Target, peroxisomal membrane associated protein 20 (pmp20) of Schizosaccharomyces pombe: MVAVGSTLPKVTLWENKPEEVVEFPSQGKFIIVGVPGAFTPPCSSQVPGYIANEKQFAAKGISGIYVVAVNDVFVTKAWKKSFDGGEQSGVHFVADWNGEFTKAFDAGFDASGLLGPLRSKRYAAVVENGKVVKVFIENEVTDVDISSADKVLSSL

Starting minibinder, 114 residues: MRIYIEVEITDPKTGEVYTYEFNLDSPERLEELLKYKMQRIKKRGVDKITVIVRADDPEKARELAELIVRIFKELGFTNIRVEIRGNEIVVLAELGSDPEELIRKAEELVRKAE

Modelled complex:
């Protein structure tokens, strides 16, 4: 579990295509949403709220929303397209294909019974000027409760 | 059972407030979480903590308040203040100073006031 007040790990992440690297902003406020896996029912029930509330998050000073999954970029890109409004959304669907960001963020769990050996726990993290200032961690990876868009938005 | 927890820590150098939020399903999970987190917070040099817990009902809130106070005392926190508002508990706590050091500080403050 990542310590609040810490800086983000410097680990490469991807979106859209294999050669496209994601850079988190060094300034401002943004959100990381960690999910166990693209296309899974709980993750697919969680993400529409972030897409639908993009403007409300922006009104609270959130410059970006980054959904991170331990999947490859072809999967995360297809997942984004699968949502109503997904292609037009500014929400980043980010691939942590080798799990290195998730490990460095101390957010991993063993999903060997269903999804694969390493997957991300379900969490939301608010990052401000490069520091993790707030983290919402679900009790169970299948729960969508305190890390939902509505709950995170109401906390801002 | 549903237990929602917010743990706020204040950086003693900058005054910045950082927050963890958890949802838990039992008092046992609450105890495990608090003992684990408070140890790590102590190692970081944080000396003031606010814990806000919301329970299912006021009776559960009172039970959880007693548990939290016991855990914080066991871990060496002092100046524990508890406020219960229906099903919500707010606990503020500080890491204790050596009693002799507290006496010394009190005597010094009295001298400065003279």
């Amino acid at each position: 579990m990542v310590a609040v007040g810490s800086t983000l790990p410097k680990v490469t992440l991807w979106e859209n295509k294999p050669e496209e690297v994601v850079e988190f902003p060094s300034q401002g406020k943004f959100i990381i949403v960690g999910v166990p896996g693209a296309f899974t029912p709980p993750c697919s029930s969680q993400v529409p709220g972030y897409i639908a509330n993009e403007k409300q998050f922006a009104a609270k000073g959130i410059s970006g929303i980054y959904v991170v999954a331990v999947n490859d970029v072809f999967v995360t890109k297809a997942w984004k397209k699968s949502f109503d409004g997904g292609e037009q959304s500014g929400v980043h669907f980010v691939a942590d294909w080798n799990g290195e960001f998730t490990k460095a963020f101390d957010a991993g769990f063993d999903a060997s019974g269903l999804l694969g050996p390493l997957r991300s726990k379900r969490y939301a993290a608010v990052v401000e000027n490069g520091k993790v200032v707030k983290v919402f961690i679900e009790n169970e990876v299948t729960d969508v409760d305190i890390s939902s868009a509505d709950k995170v938005l109401s906390s801002l | 059972m549903r237990i929602y927890i917010e743990v706020e820590i204040t950086d003693p150098k900058t005054g910045e407030v950082y927050t963890y939020e958890f949802n838990l399903d039992s008092p046992e999970r609450l105890e495990e979480l608090l003992k684990y987190k408070m140890q790590r917070i102590k190692k970081r040099g944080v000396d003031k903590i606010t814990v806000i817990v919301r329970a299912d009902d006021p009776e559960k809130a009172r039970e959880l308040a007693e548990l939290i106070v016991r855990i914080f005392k066991e871990l060496g926190f002092t100046n524990i203040r508890v406020e219960i508002r229906g099903n919500e508990i707010v606990v503020l706590a500080e890491l204790g100073s050596d009693p002799e050091e507290l006496i010394r500080k009190a005597e010094e403050l009295v001298r400065k006031a003279e």

The site centers on the target strand K131 to I137, which pairs with the binder's second strand. It is flanked by the target's N-terminal residues, M1 to G5, and by an acidic loop spanning E138 to I146. All structures and binding changes here are computed, not measured.

Each variant carries binder mutations made on the parent, the best design so far.

Q: Binder T19 makes backbone hydrogen bonds with target V133 and V135 and rests against K134. Along the same strand, N23 hydrogen-bonds to target E138, D145 and the N139 backbone. What does T19F+N23H do?

A: Predicted binding is far weaker, and the binder cannot be placed reliably. Histidine may not fit asparagine's hydrogen-bond network, or phenylalanine may be too bulky.

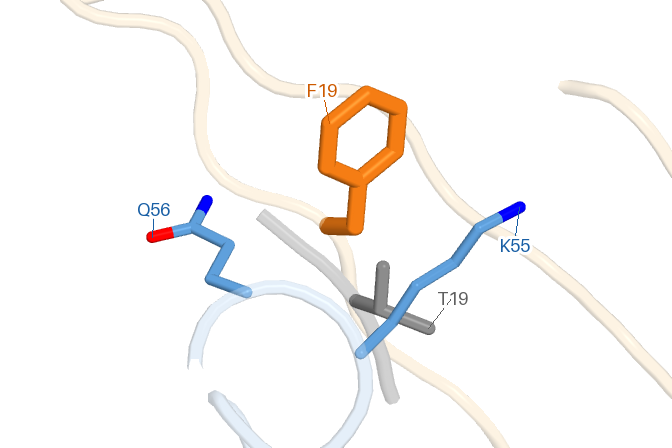
T19F, with the old binder overlaid on the new pose, shows the old side chain in gray, the new in orange, and target K55 and Q56 in blue. Throughout, dashed lines are the polar contacts of just the one model drawn; the description keeps to bonds found in a majority of the models.

Q: Binder I9, on the first strand, grazes target V4, while T19 lies against target K134. How does I9L+T19I fare?

A: Predicted binding is about the same, so the parent stays. Both positions keep their contacts, suggesting that strand pairing does not need threonine's hydroxyl. Gains elsewhere, including a salt bridge from binder R2 to target D143, bring no clear benefit.

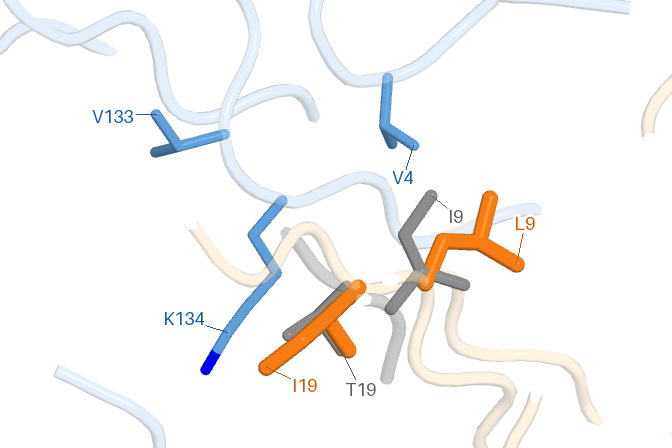
I9L+T19I is shown with target V4, V133 and K134.

Q: Binder Y4, on the first strand, hydrogen-bonds to target D145 and leans on it and I146. T19 pairs with the target strand. What follows from Y4K+T19Y?

A: The pair is predicted to impair binding severely, leaving no dependable docking. Lysine's charge might suit the acidic loop, but losing the ring at 4, adding one at 19, or both may cost more.

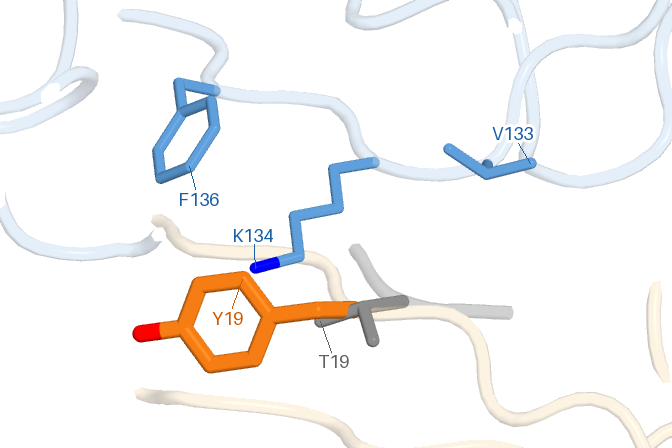
T19Y appears with target V133, K134 and F136.

Q: Binder T19 sits against target K134, whereas Y36, in the binder's first helix, has no steady target contact. What about T19V+Y36E?

A: Predicted binding is stronger, and this becomes the parent. V19 keeps threonine's contacts, and E36 also lacks a steady partner. Valine's preference for strands may help, but the contacts do not explain the gain, and neither mutation can be credited alone.

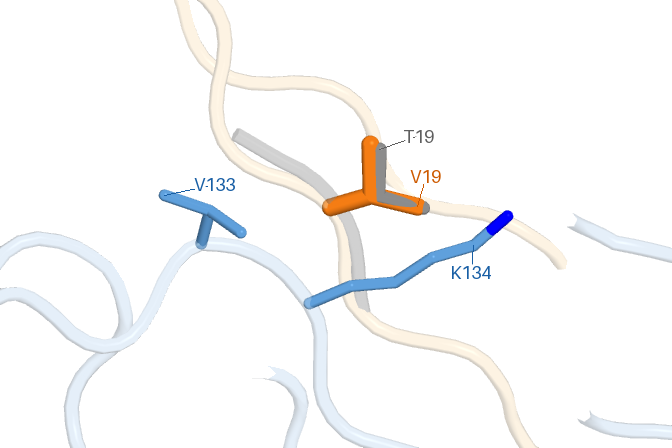
T19V is drawn beside target V133 and K134.

Q: Binder Y20, on the pairing strand, touches target A3 and V4 and hydrogen-bonds to the backbone of V2 and V4. Binder E36 has no steady partner. What does Y20Q+E36Y do?

A: Predicted binding is much weaker, with no trustworthy placement. The starting design docked with Y36, so the likelier cause is losing Y20's hold on the target's N-terminus.

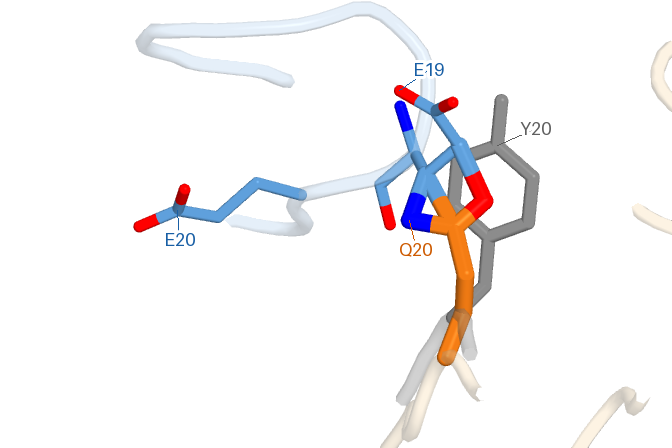
Y20Q is shown with target E19 and E20, the old binder overlaid on the new pose.

Q: Binder V19 pairs with target V133 and V135 and touches K134, while binder E36 makes no lasting contact. How does V19K+E36Y compare?

A: It is predicted to impair binding greatly, and the docking becomes uncertain. Only K19 distinguishes this variant from the starting design, so repulsion from target K134 is a plausible cause.

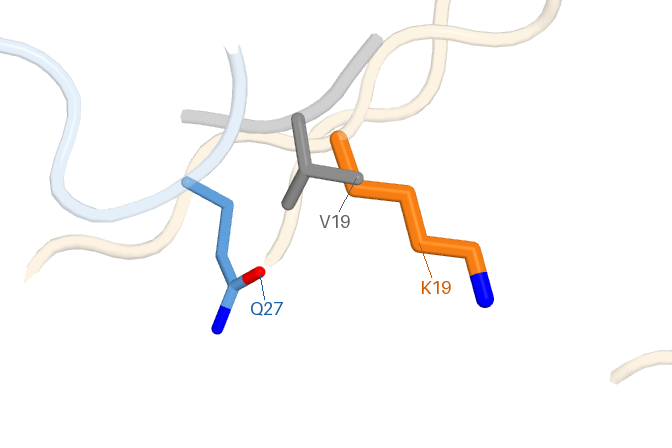
V19K is shown with target Q27, the old binder superimposed on the new pose.

Q: Binder F22, on the pairing strand, rests on target I137, and binder E36 has no regular contact. What happens with F22R+E36Y?

A: Predicted binding is far weaker, and no reliable complex emerges. Charged arginine probably suits the nonpolar I137 poorly, although E36Y may contribute.

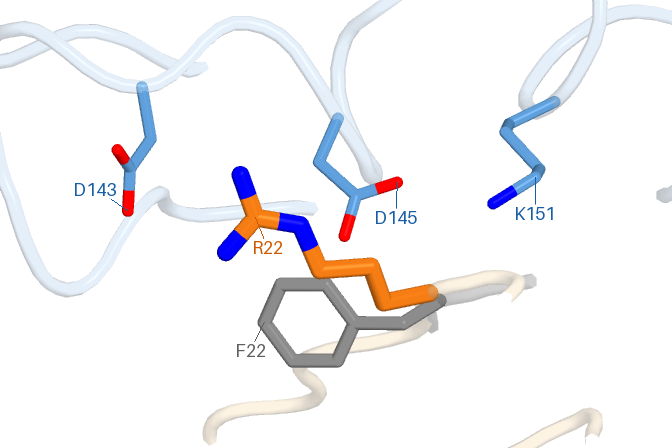
F22R appears with target D143, D145 and K151, the old binder overlaid on the new pose.

Q: V19R+E36Y replaces the binder's valine beside target K134 and its unpartnered helix glutamate. What is the result?

A: This variant is predicted to impair binding sharply, and its position on the target is unresolved. As with lysine, a positive charge next to target K134 may be to blame.

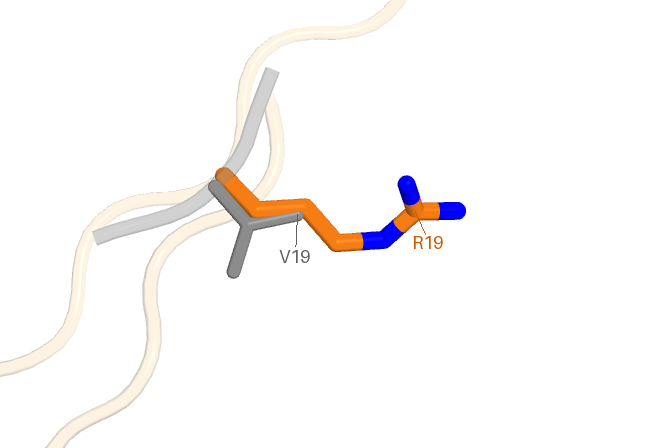
V19R is shown with the old binder laid onto the new pose and no target residue near enough to draw.

Q: Binder L24, at the end of the pairing strand, only brushes target N139. What does L24Q do?

A: It is predicted to improve binding and is carried forward. Q24 lies against target N139 and hydrogen-bonds to it, while binder D25 and R29 lose their bonds to that residue. An amide likely suits this polar loop better than leucine does. Elsewhere, binder R2 gains a salt bridge to target D143, and binder Y20 and F22 reach target M1.

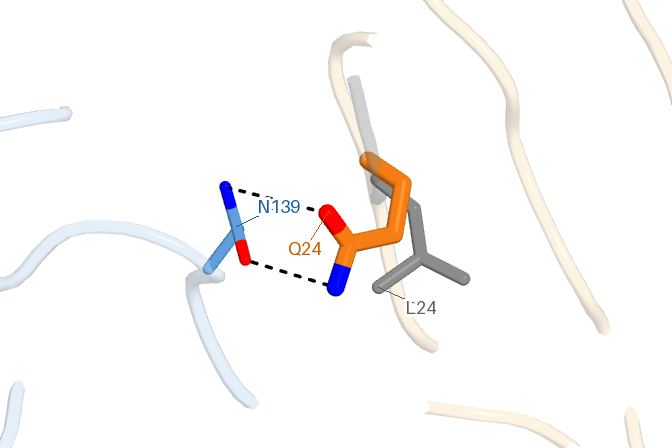
L24Q is drawn with target N139.

Q: Binder K37, in the first helix, lies against target M1. How does K37F fare?

A: Predicted binding is essentially unchanged, and the parent stays. F37 still touches target M1. Gains, including a hydrogen bond from binder D25 to target N139, may be offset as binder R40 leaves target M1 and binder R44 loses its bond to the target V4 backbone.

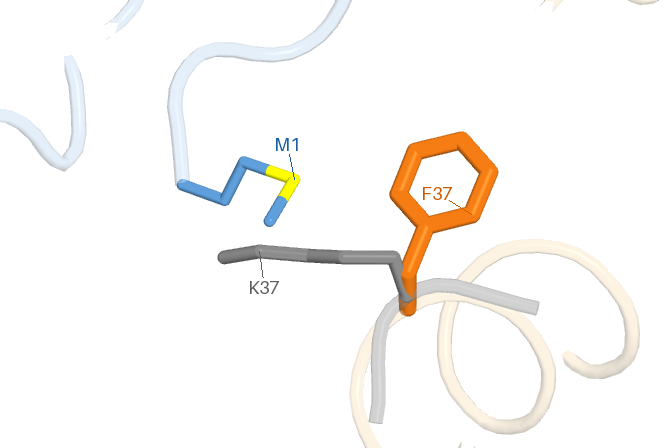
K37F is shown beside target M1.

Q: What if K37V replaces the same lysine against target M1?

A: Predicted binding holds level, so valine is not kept. Binder V37 and E36 both touch target M1, and binder D25 bonds to target N139. Why these additions do not help is unclear.

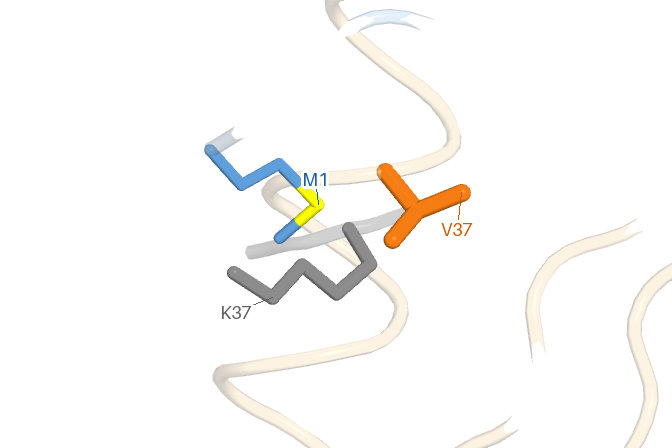
K37V appears with target M1.

Q: What if K37L replaces that lysine against target M1?

A: Predicted binding is stronger, and L37 joins the parent. Binder L37 and E36 contact target M1, and binder R29 regains its hydrogen bond to target N139. Since phenylalanine and valine made little difference, leucine's shape or its preference for helices probably matters beyond being nonpolar.

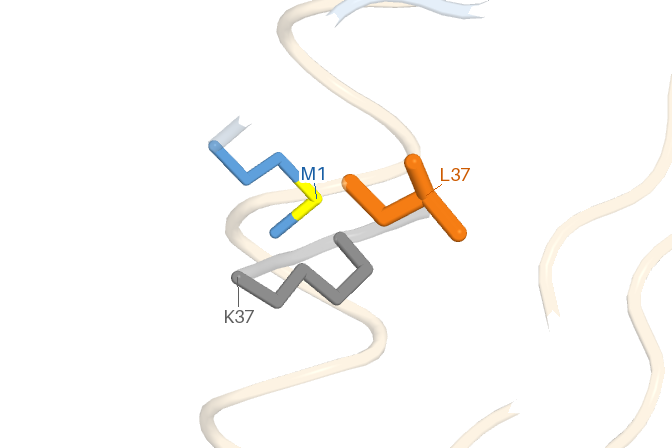
K37L is drawn with target M1.

Q: Binder V19 still pairs with target V133 and V135 and touches K134. What does V19M do?

A: Predicted binding is about equal, and valine stays. M19 keeps the same contacts, though binder R2 loses its salt bridge to target D143. Position 19 seems to accept several uncharged, nonaromatic side chains.

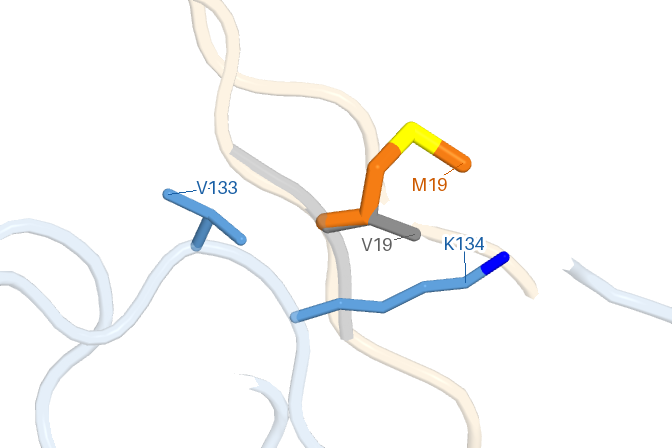
V19M is shown with target V133 and K134.

Q: Binder Y4 hydrogen-bonds to target D145 and touches I146. Binder Y20 now contacts target M1, V2, V4 and I137, bonding to the backbone of V2 and V4. How does Y4N+Y20M fare?

A: Predicted binding is far weaker. N4 merely grazes target I146, and M20 touches target M1 and V4 without hydrogen bonds. Binder R2 also loses its salt bridges to target D143 and D145. Tyrosine probably serves by combining a broad ring with a hydroxyl, though this variant cannot separate the two positions.

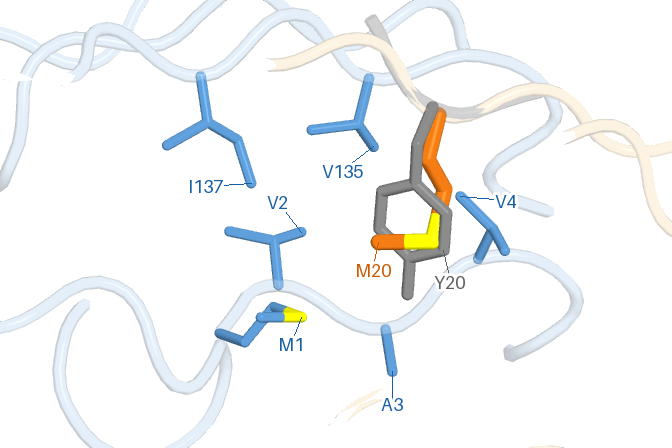
Y20M appears among target M1, V2, A3, V4, V135 and I137.

The best design carries T19V+L24Q+Y36E+K37L, and its predicted binding is far stronger than the starting design's: MRIYIEVEITDPKTGEVYVYEFNQDSPERLEELLKELMQRIKKRGVDKITVIVRADDPEKARELAELIVRIFKELGFTNIRVEIRGNEIVVLAELGSDPEELIRKAEELVRKAE

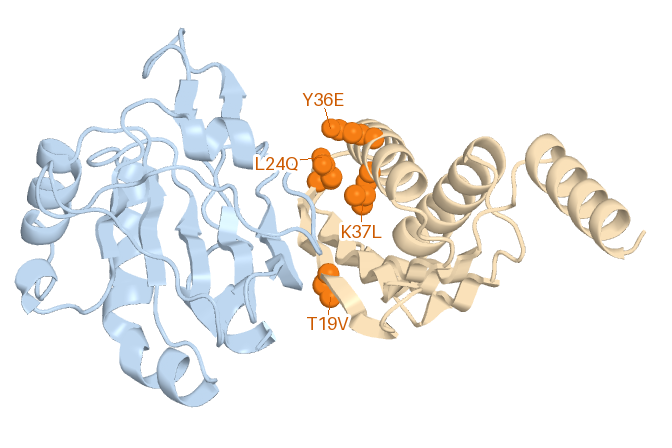
The final complex shows the target in pale blue, the binder in pale orange, and side chains that differ from the start as orange spheres.

The predictions favor a binder whose backbone at 19 and 21 pairs with target V133, V135 and I137. Position 19 accepts valine, threonine, isoleucine or methionine. Toward the target's N-terminus and I137, the favored binder residues are Y20 for packing and hydrogen bonds, F22 for nonpolar contact, and leucine at 37 against target M1. The acidic loop appears to suit the hydrogen-bonding side chains of binder Y4, N23 and Q24, with R2 and R29 supplying opposite charge.

The predictions argue against positive or aromatic residues at binder position 19, arginine at 22, and giving up Y4, Y20 or N23. Each of these cautions is inferred from variants with paired mutations.